Interviewer: What surface of the target does the binder cover?

Designer: It covers a set of strands and adjoining loops on a GHKL domain-containing protein from Oscillospiraceae, possibly one domain of a longer chain. Every structure and outcome here is computed, with no experiment behind it.

Interviewer: The target sequence is MRRKSIWMSKKACWCHLPVLDAVFSAYFNQAQQQGIRLETKIASLNTLPVEESELAIVLANALENAIHANKDLPPEQKEIRCKMVGAPSVMVEISNPYTTPVTFNDQGLPVSSKEGHGFGVQSIAAFCKKHGAVCQFEAAEGRFCLKLML

The 69-residue minibinder starts as DEDDEEDEDVKKIMKEAIKILLKNGLKHNIKFVKKFVKKLAKKGASPAVIAAKAKQLLKQLNFFSSANQ

Predicted starting complex, target first:
């Protein structure tokens, strides 16, 4: 049996929290396979004020939306910027380009088409309400941006 | 602003935070910072606490902006 598991666990690429690292690894690899340029800054985190699995779901939904938004863009325009810091507060910023106007509902949430099914964006909003996090979606100057602070 | 009954100290903190954002080329964060300050005020945080946390947030946002410097 090869010692594959040791190498896989020691290839933490993005952060020390293993579930978050797995999410970053999976979605950043997917983005790169689709020709999406990544600009990342992810500071080391050792602890979270929330369950790691809950934040992992939020990040997965946000990154999936960012990848999907790039799908029909010209290759040279495909980009995701992802920033996360853990101190003094956990803060996440994920942004991507867009070419068509984004519609927001009366709660400030983007209205996705049929593909969104609603629960991805709603899951992020519910997480922020549950934990008292500040959450802002914005579309301006050709970029769609989610900012979240715990 | 939706609410004219906000504490004068809270309004002052918000105005100062926005000034710092503009000075540092971070105008795209104005909505986020306003939302942060208003949320703390609605939760009953004192102006002193709001000012301290706003200062901390501004440092974090500036860090994001200057990460590539």
């Amino acid at each position: 049996m090869r010692r594959k598991s040791i190498w896989m666990s020691k290839k933490a690429c993005w952060c020390h929290l293993p579930v978050l690292d797995a999410v970053f690894s999976a979605y950043f690899n997917q983005a790169q396979q689709q020709g999406i340029r990544l600009e990342t800054k992810i500071a080391s985190l050792n602890t979270l004020p929330v369950e790691e699995s809950e934040l992992a779901i939020v990040l997965a939904n946000a990154l999936e939306n960012a990848i999907h938004a790039n799908k029909d863009l010209p290759p040279e325009q495909k980009e995701i910027r992802c920033k996360m810091v853990g101190a003094p507060s956990v803060m996440v910023e994920i942004s991507n380009p867009y070419t068509t106007p984004v519609t927001f509902n009366d709660q400030g949430l983007p209205v996705s088409s049929k593909e969104g099914h609603g629960f991805g964006v709603q899951s992020i909003a519910a997480f922020c309400k549950k934990h008292g996090a500040v959450c802002q979606f914005e579309a301006a100057e050709g970029r769609f941006c989610l900012k979240l602070m715990l | 602003d939706e609410d004219d009954e906000e504490d004068e100290d809270v309004k002052k903190i918000m105005k100062e935070a926005i000034k710092i954002l503009l000075k540092n080329g971070l105008k795209h964060n104005i909505k986020f910072v306003k939302k942060f300050v208003k949320k703390l005020a609605k939760k009953g945080a004192s102006p002193a606490v709001i000012a301290a946390k706003a200062k901390q947030l501004l440092k974090q946002l500036n860090f994001f902006s200057s990460a590539n410097q």

What happens when the first trial gives the binder Phe63Tyr and Ala67Leu?

Designer: The pair is predicted to be beneficial. The starting design has no reliable placement, but now, in the binder's third helix, Tyr63 grazes target Val85 and Leu67 rests against target Lys41 and Lys83. Leucine can reach lysine's hydrocarbon stem more readily than alanine, though neither replacement can be credited alone. This becomes the parent, the best design so far, against which the next trial is judged.

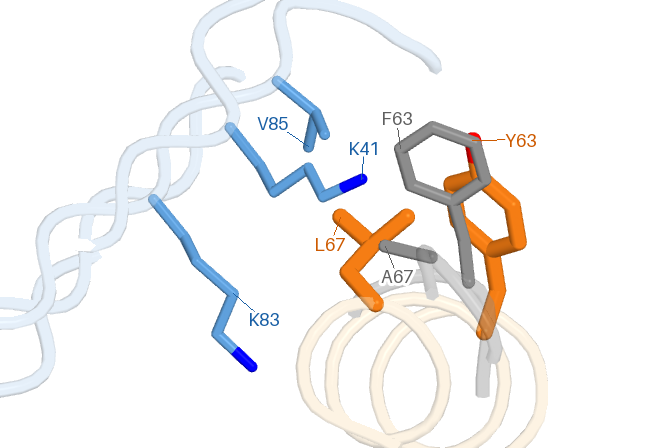
Ala67Leu and Phe63Tyr beside target Lys41, Lys83 and Val85, with old side chains gray, new ones orange and target residues blue. Only one of the repeated predictions is pictured each time, with dashes for its possible hydrogen bonds; the discussion ignores those that don't recur across predictions.

Interviewer: What about Asn68Asp, next door?

Designer: The predicted effect is positive, and it is kept. Asparagine hydrogen-bonds to target Lys83, whereas aspartate forms a salt bridge with it and retains the packing. Adding charge at the same size probably suits this basic spot.

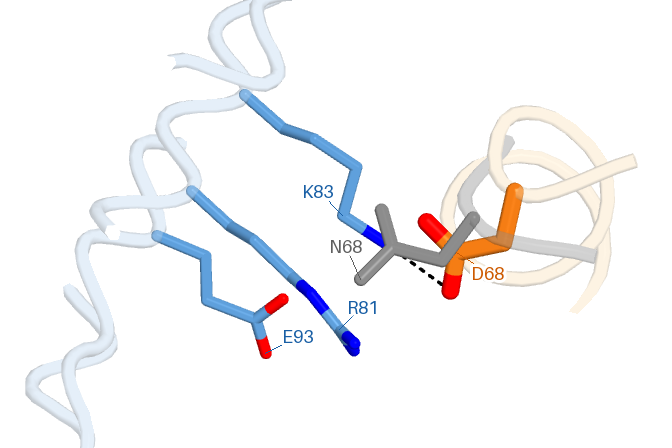
Asn68Asp with target Arg81, Lys83 and Glu93.

Interviewer: And Asn29Asp, Leu61Phe and Leu67Phe together?

Designer: They are predicted to be strongly deleterious, so the parent stays. In the parent, Asn29 on the second helix hydrogen-bonds to target Lys147, Leu61 lies against target Met91 and Lys147, and Leu67 makes only light contact. The variant cannot be placed confidently. Two bulky rings may crowd the interface, but no culprit is isolated.

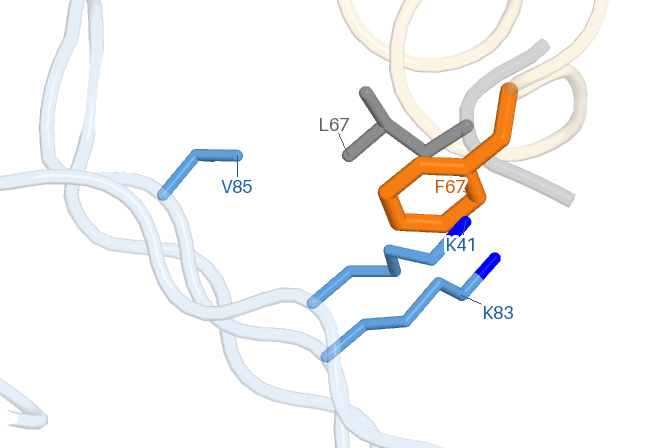
Leu67Phe near target Lys41, Lys83 and Val85, with the variant laid onto the earlier design's pose.

Interviewer: How do Gln60Ile and Leu61Glu fare?

Designer: They are far inferior by the score and are dropped. The parent's Gln60 sits against target Pro88, Ser89 and Met91, hydrogen-bonding to the Ser89 backbone. Isoleucine cannot make that bond, and glutamate puts charge beside Met91. Either might explain why no dependable pose remains.

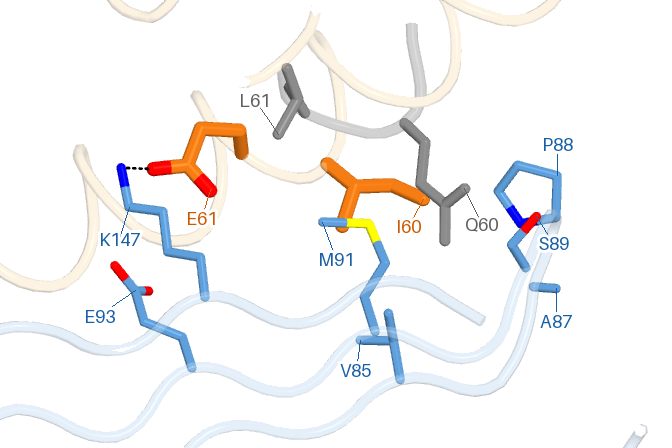
Gln60Ile and Leu61Glu with target residues including Pro88, Ser89, Met91 and Lys147.

Interviewer: What of Lys35Gly, Gln56Leu and Leu67Val?

Designer: This set is predicted to diminish binding sharply and is discarded. Binder Lys35 normally leans on target Val134 and hydrogen-bonds to the Cys135 backbone, while Gln56 and Leu67 only brush the target. The variant's placement is uncertain. Glycine removes a side chain and can loosen a helix, but the blame may be shared.

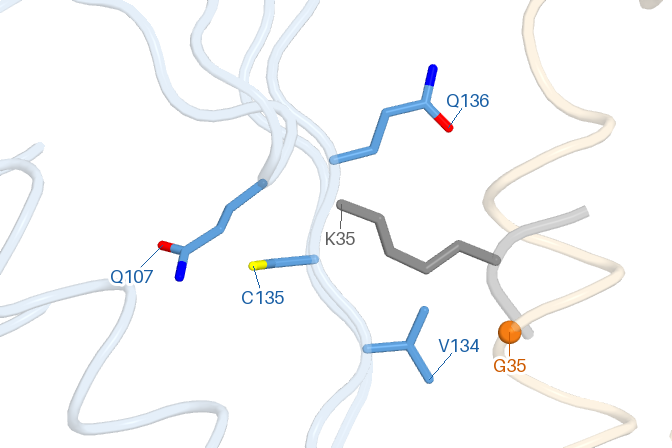
Lys35Gly with target Gln107, Val134, Cys135 and Gln136.

Interviewer: And Lys35Leu by itself?

Designer: That is predicted to be neutral, leaving the parent in place. Leucine trades the Val134 contact and backbone bond for packing on target Gln136, and binder Leu61 loses touch with target Lys147. Lysine's charge therefore seems dispensable here.

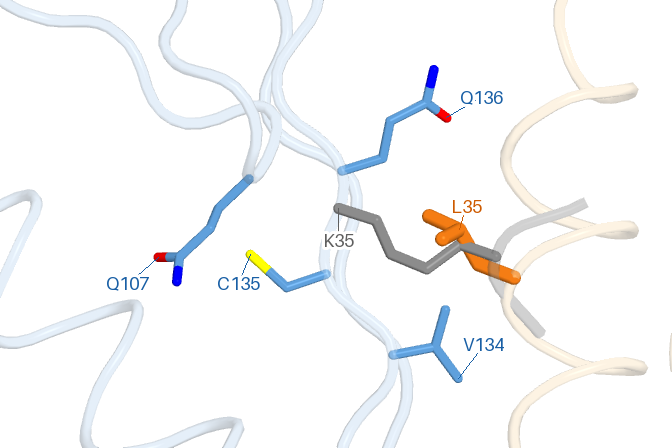
Lys35Leu with target Gln107, Val134, Cys135 and Gln136.

Interviewer: What does Asp68Glu do?

Designer: Its predicted effect is negative, so aspartate stays. The salt bridge to target Lys83 survives, but the longer side chain brings its charge near target Glu93, which probably repels it.

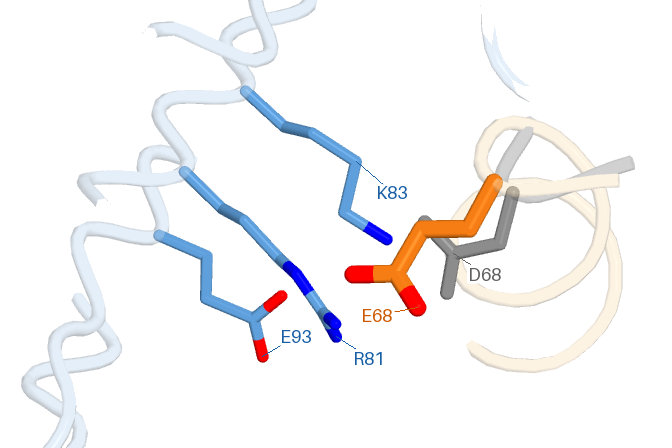
Asp68Glu with target Arg81, Lys83 and Glu93.

Interviewer: How about Gln56Asp, Leu57Val and Gln60Ile?

Designer: The trio is superior by the score and becomes the parent. Asp56 sits more fully against target Pro88, and Val57 keeps leucine's contact with target Met149. Ile60 gives up the Ser89 bond and lies against target Val85, Pro88 and Met91, a nonpolar patch that plausibly suits it. Elsewhere, binder Asp68 gains a salt bridge to target Arg81, and the binder's Phe32 and Phe64 shift contacts. The credit cannot be divided, but Ile60 is evidently tolerable in this company.

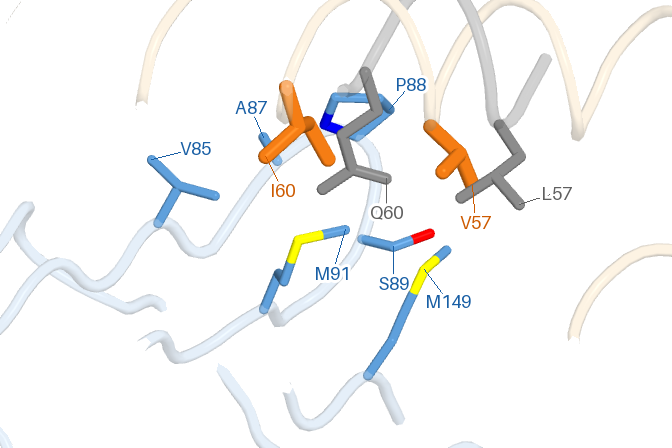
Gln60Ile and Leu57Val with target residues including Val85, Pro88, Met91 and Met149.

Interviewer: And Lys43Arg, in the second helix?

Designer: It is essentially level by the score and is not adopted. Lysine skims target Gly132, and arginine skims both that and His131, presumably too lightly to matter.

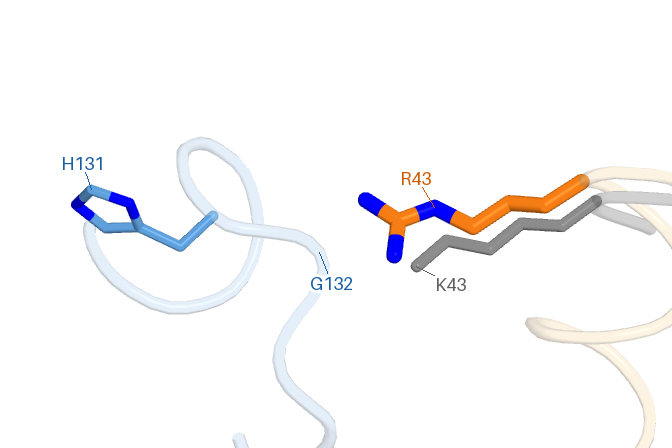
Lys43Arg with target His131 and Gly132.

Interviewer: What comes of Ile60Met?

Designer: It is predicted to diminish binding, so isoleucine remains. Methionine still meets target Pro88 and Met91 but loses Val85, although binder Phe32 regains contact with target Leu148. A branched side chain may fill this patch better than a flexible, linear one.

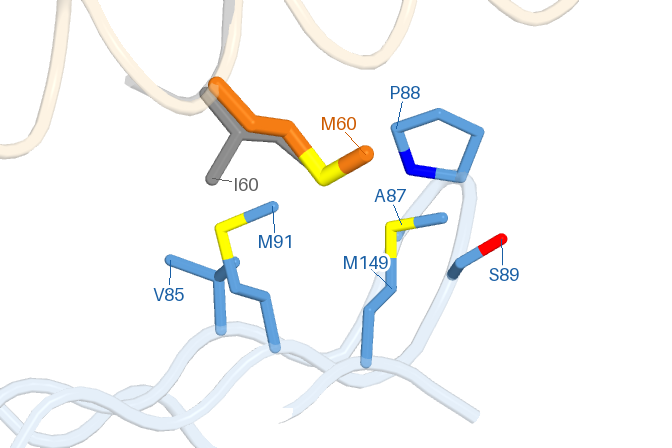
Ile60Met with target residues including Val85, Pro88 and Met91.

Interviewer: What about Phe32Glu, Phe64Thr and Leu67Glu?

Designer: The predicted effect is strongly negative, and the parent stands. Its Phe32 covers target Met91, Val134, Gln136 and Lys147. Its Phe64 spans target Lys83, Met84, Val85, Met91 and Glu93, with a backbone hydrogen bond to Lys83. No credible pose survives, probably because polar residues displace both broad rings and Leu67 at once.

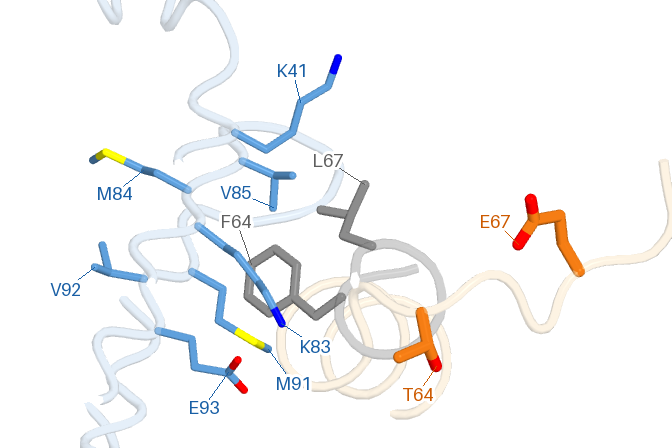
Phe64Thr and Leu67Glu near target Lys41, Lys83, Val85 and Met91, with the variant laid onto the earlier design's pose.

Interviewer: And Phe32Met, Lys35Glu and Phe64Met?

Designer: These are predicted to be severely deleterious and are set aside. Again the complex cannot be modelled confidently. Methionine is nonpolar but lacks a ring's flat face, which may matter. However, glutamate also replaces a lysine that hydrogen-bonds to target Cys135 and Gln136, so the cause is unresolved.

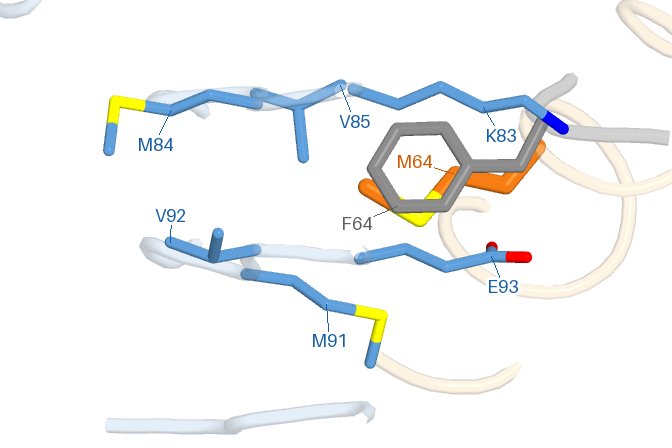
Phe64Met with target residues including Lys83, Val85, Met91 and Glu93.

Interviewer: What does Phe36Val do?

Designer: It is predicted to boost binding and joins the parent. Valine touches target Val134 and Met149, just as phenylalanine does. Binder Lys53 gains a hydrogen bond to target Ser89, while binder Leu61 loses target Met91. The smaller side chain may let the helices settle differently, though the contacts offer no clear explanation.

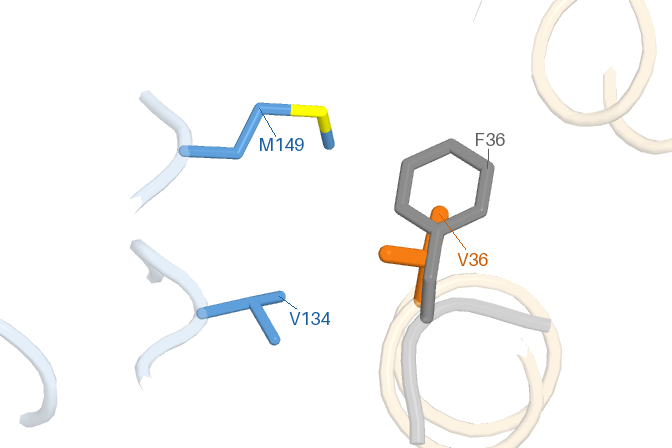
Phe36Val with target Val134 and Met149.

Interviewer: How do Lys43Arg and Leu61Glu fare together?

Designer: They are inferior by the score and are not kept. Arg43 hydrogen-bonds to the backbone of target Gly132. Glu61 swaps leucine's packing on target Lys147 for a salt bridge and also touches Met91. Despite further new backbone bonds, binder Asn29 and Lys35 lose their hydrogen bonds to target Lys147 and Gln136, respectively.

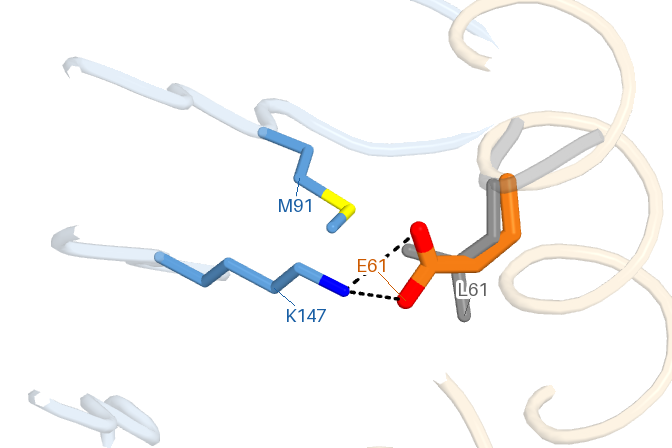
Leu61Glu with target Met91 and Lys147.

Interviewer: And Leu22Glu with Lys43Arg?

Designer: The pair is predicted to be neutral, so the parent is unchanged. Position 22, in the first helix, has no lasting target contact either way, and position 43 still only grazes target Gly132. Binder Val57 picks up target Met91, to little apparent effect.

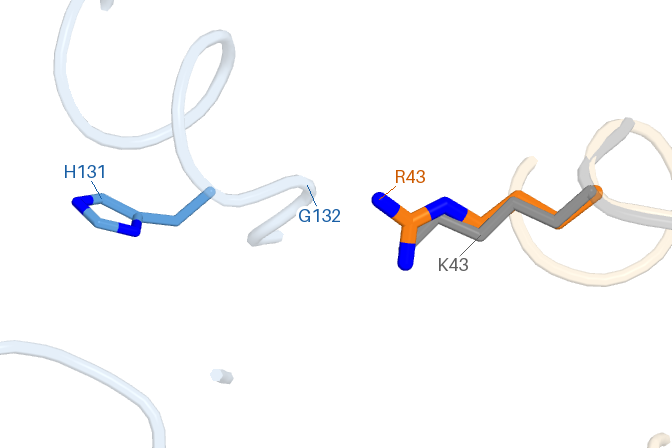
Lys43Arg with target His131 and Gly132.

Interviewer: What about Leu61Glu alone?

Designer: It is predicted to be deleterious, and leucine stays. The salt bridge to target Lys147 appears again, but binder Val36 loses target Met149 and binder Lys35 loses its Gln136 bond. Shielding a charge from water beside target Met91 may cost more than the bridge repays. This replacement could therefore account for the setback when paired with Arg43.

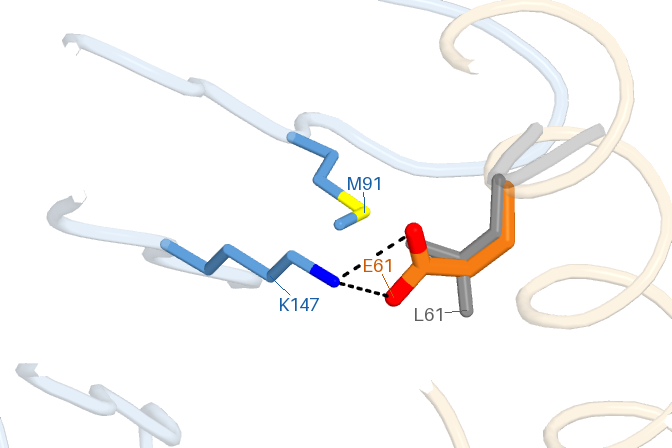
Leu61Glu with target Met91 and Lys147.

Interviewer: And Leu58Val?

Designer: The predicted effect is negligible, and it is not carried forward. Neither side chain steadily touches the target. Binder Lys35 loses its bond to target Gln136 here too, suggesting that this bond counts for little.

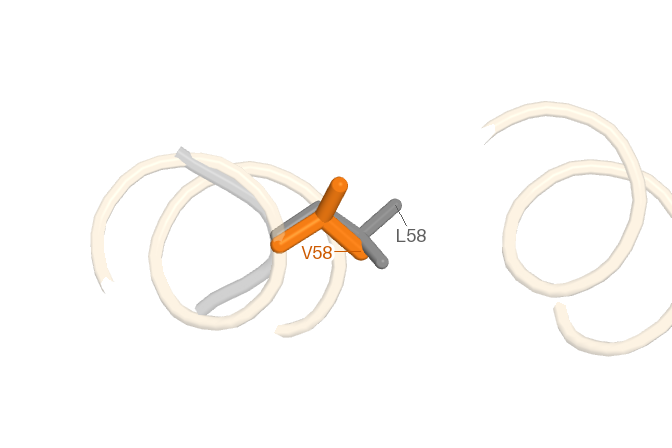
Leu58Val, with no target residue close enough to be drawn.

Interviewer: How does Asn29Glu fare?

Designer: It is predicted to be neutral, so asparagine stays. The hydrogen bond to target Lys147 becomes a salt bridge, but the new charge also approaches target Glu93. Attraction and repulsion may roughly cancel.

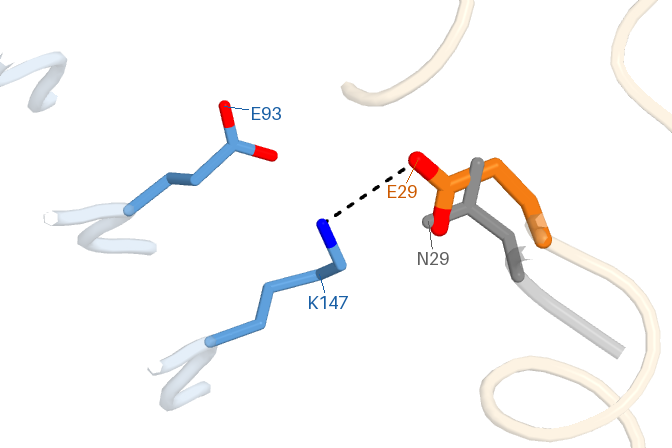
Asn29Glu with target Glu93 and Lys147.

Interviewer: What does Asp68Glu do in this parent?

Designer: It is again inferior by the score and is dropped. Both acids form salt bridges with target Arg81 and Lys83, but only glutamate comes close to target Glu93, supporting the earlier inference of repulsion.

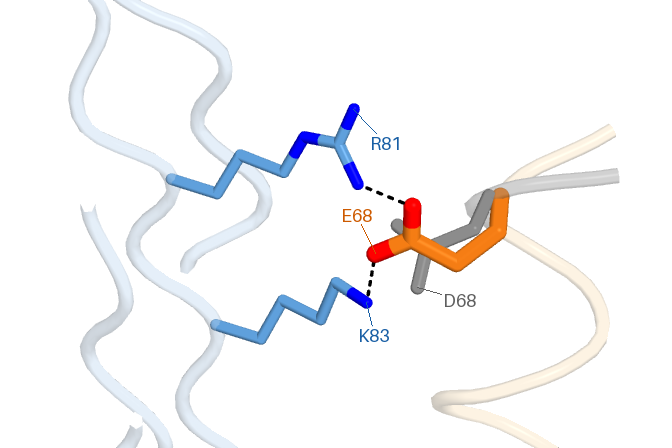
Asp68Glu with target Arg81 and Lys83.

Interviewer: Which design is best overall?

Designer: The one carrying Phe36Val, Gln56Asp, Leu57Val, Gln60Ile, Phe63Tyr, Ala67Leu and Asn68Asp. It is far superior to the start by the score, with a confidently predicted interface.

Its sequence is DEDDEEDEDVKKIMKEAIKILLKNGLKHNIKFVKKVVKKLAKKGASPAVIAAKAKDVLKILNYFSSLDQ

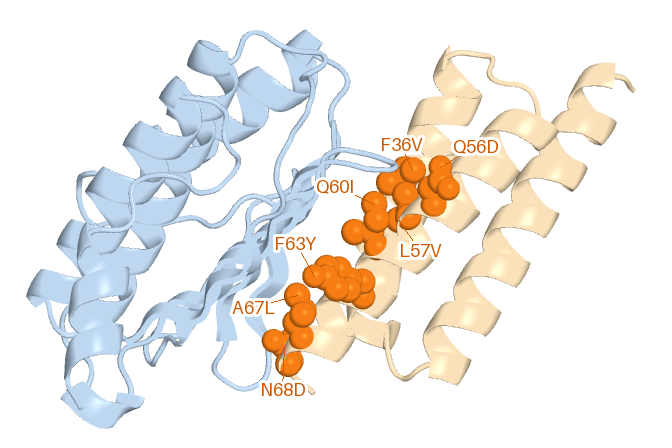
The whole final complex, with the target pale blue, the binder pale orange and side chains that differ from the start as orange spheres.

Interviewer: So what does this target want from a binder?

Designer: The predictions favor two helices laying nonpolar side chains across target Val85, Met91, Val134 and Met149. Binder Phe32 and Phe64 make the broadest contacts, although neither is replaced alone. Around them, the preference is for compact valine at 36, branched isoleucine at 60 and leucine at 61, with Val57, Tyr63 and Leu67 extending the packing. At 68, a short acid suits target Arg81 and Lys83. Binder positions 29, 35 and 43 allow some variation. The predictions argue against removing both central rings, methionine at 60, and glutamate at 61 or 68, even where it forms a salt bridge.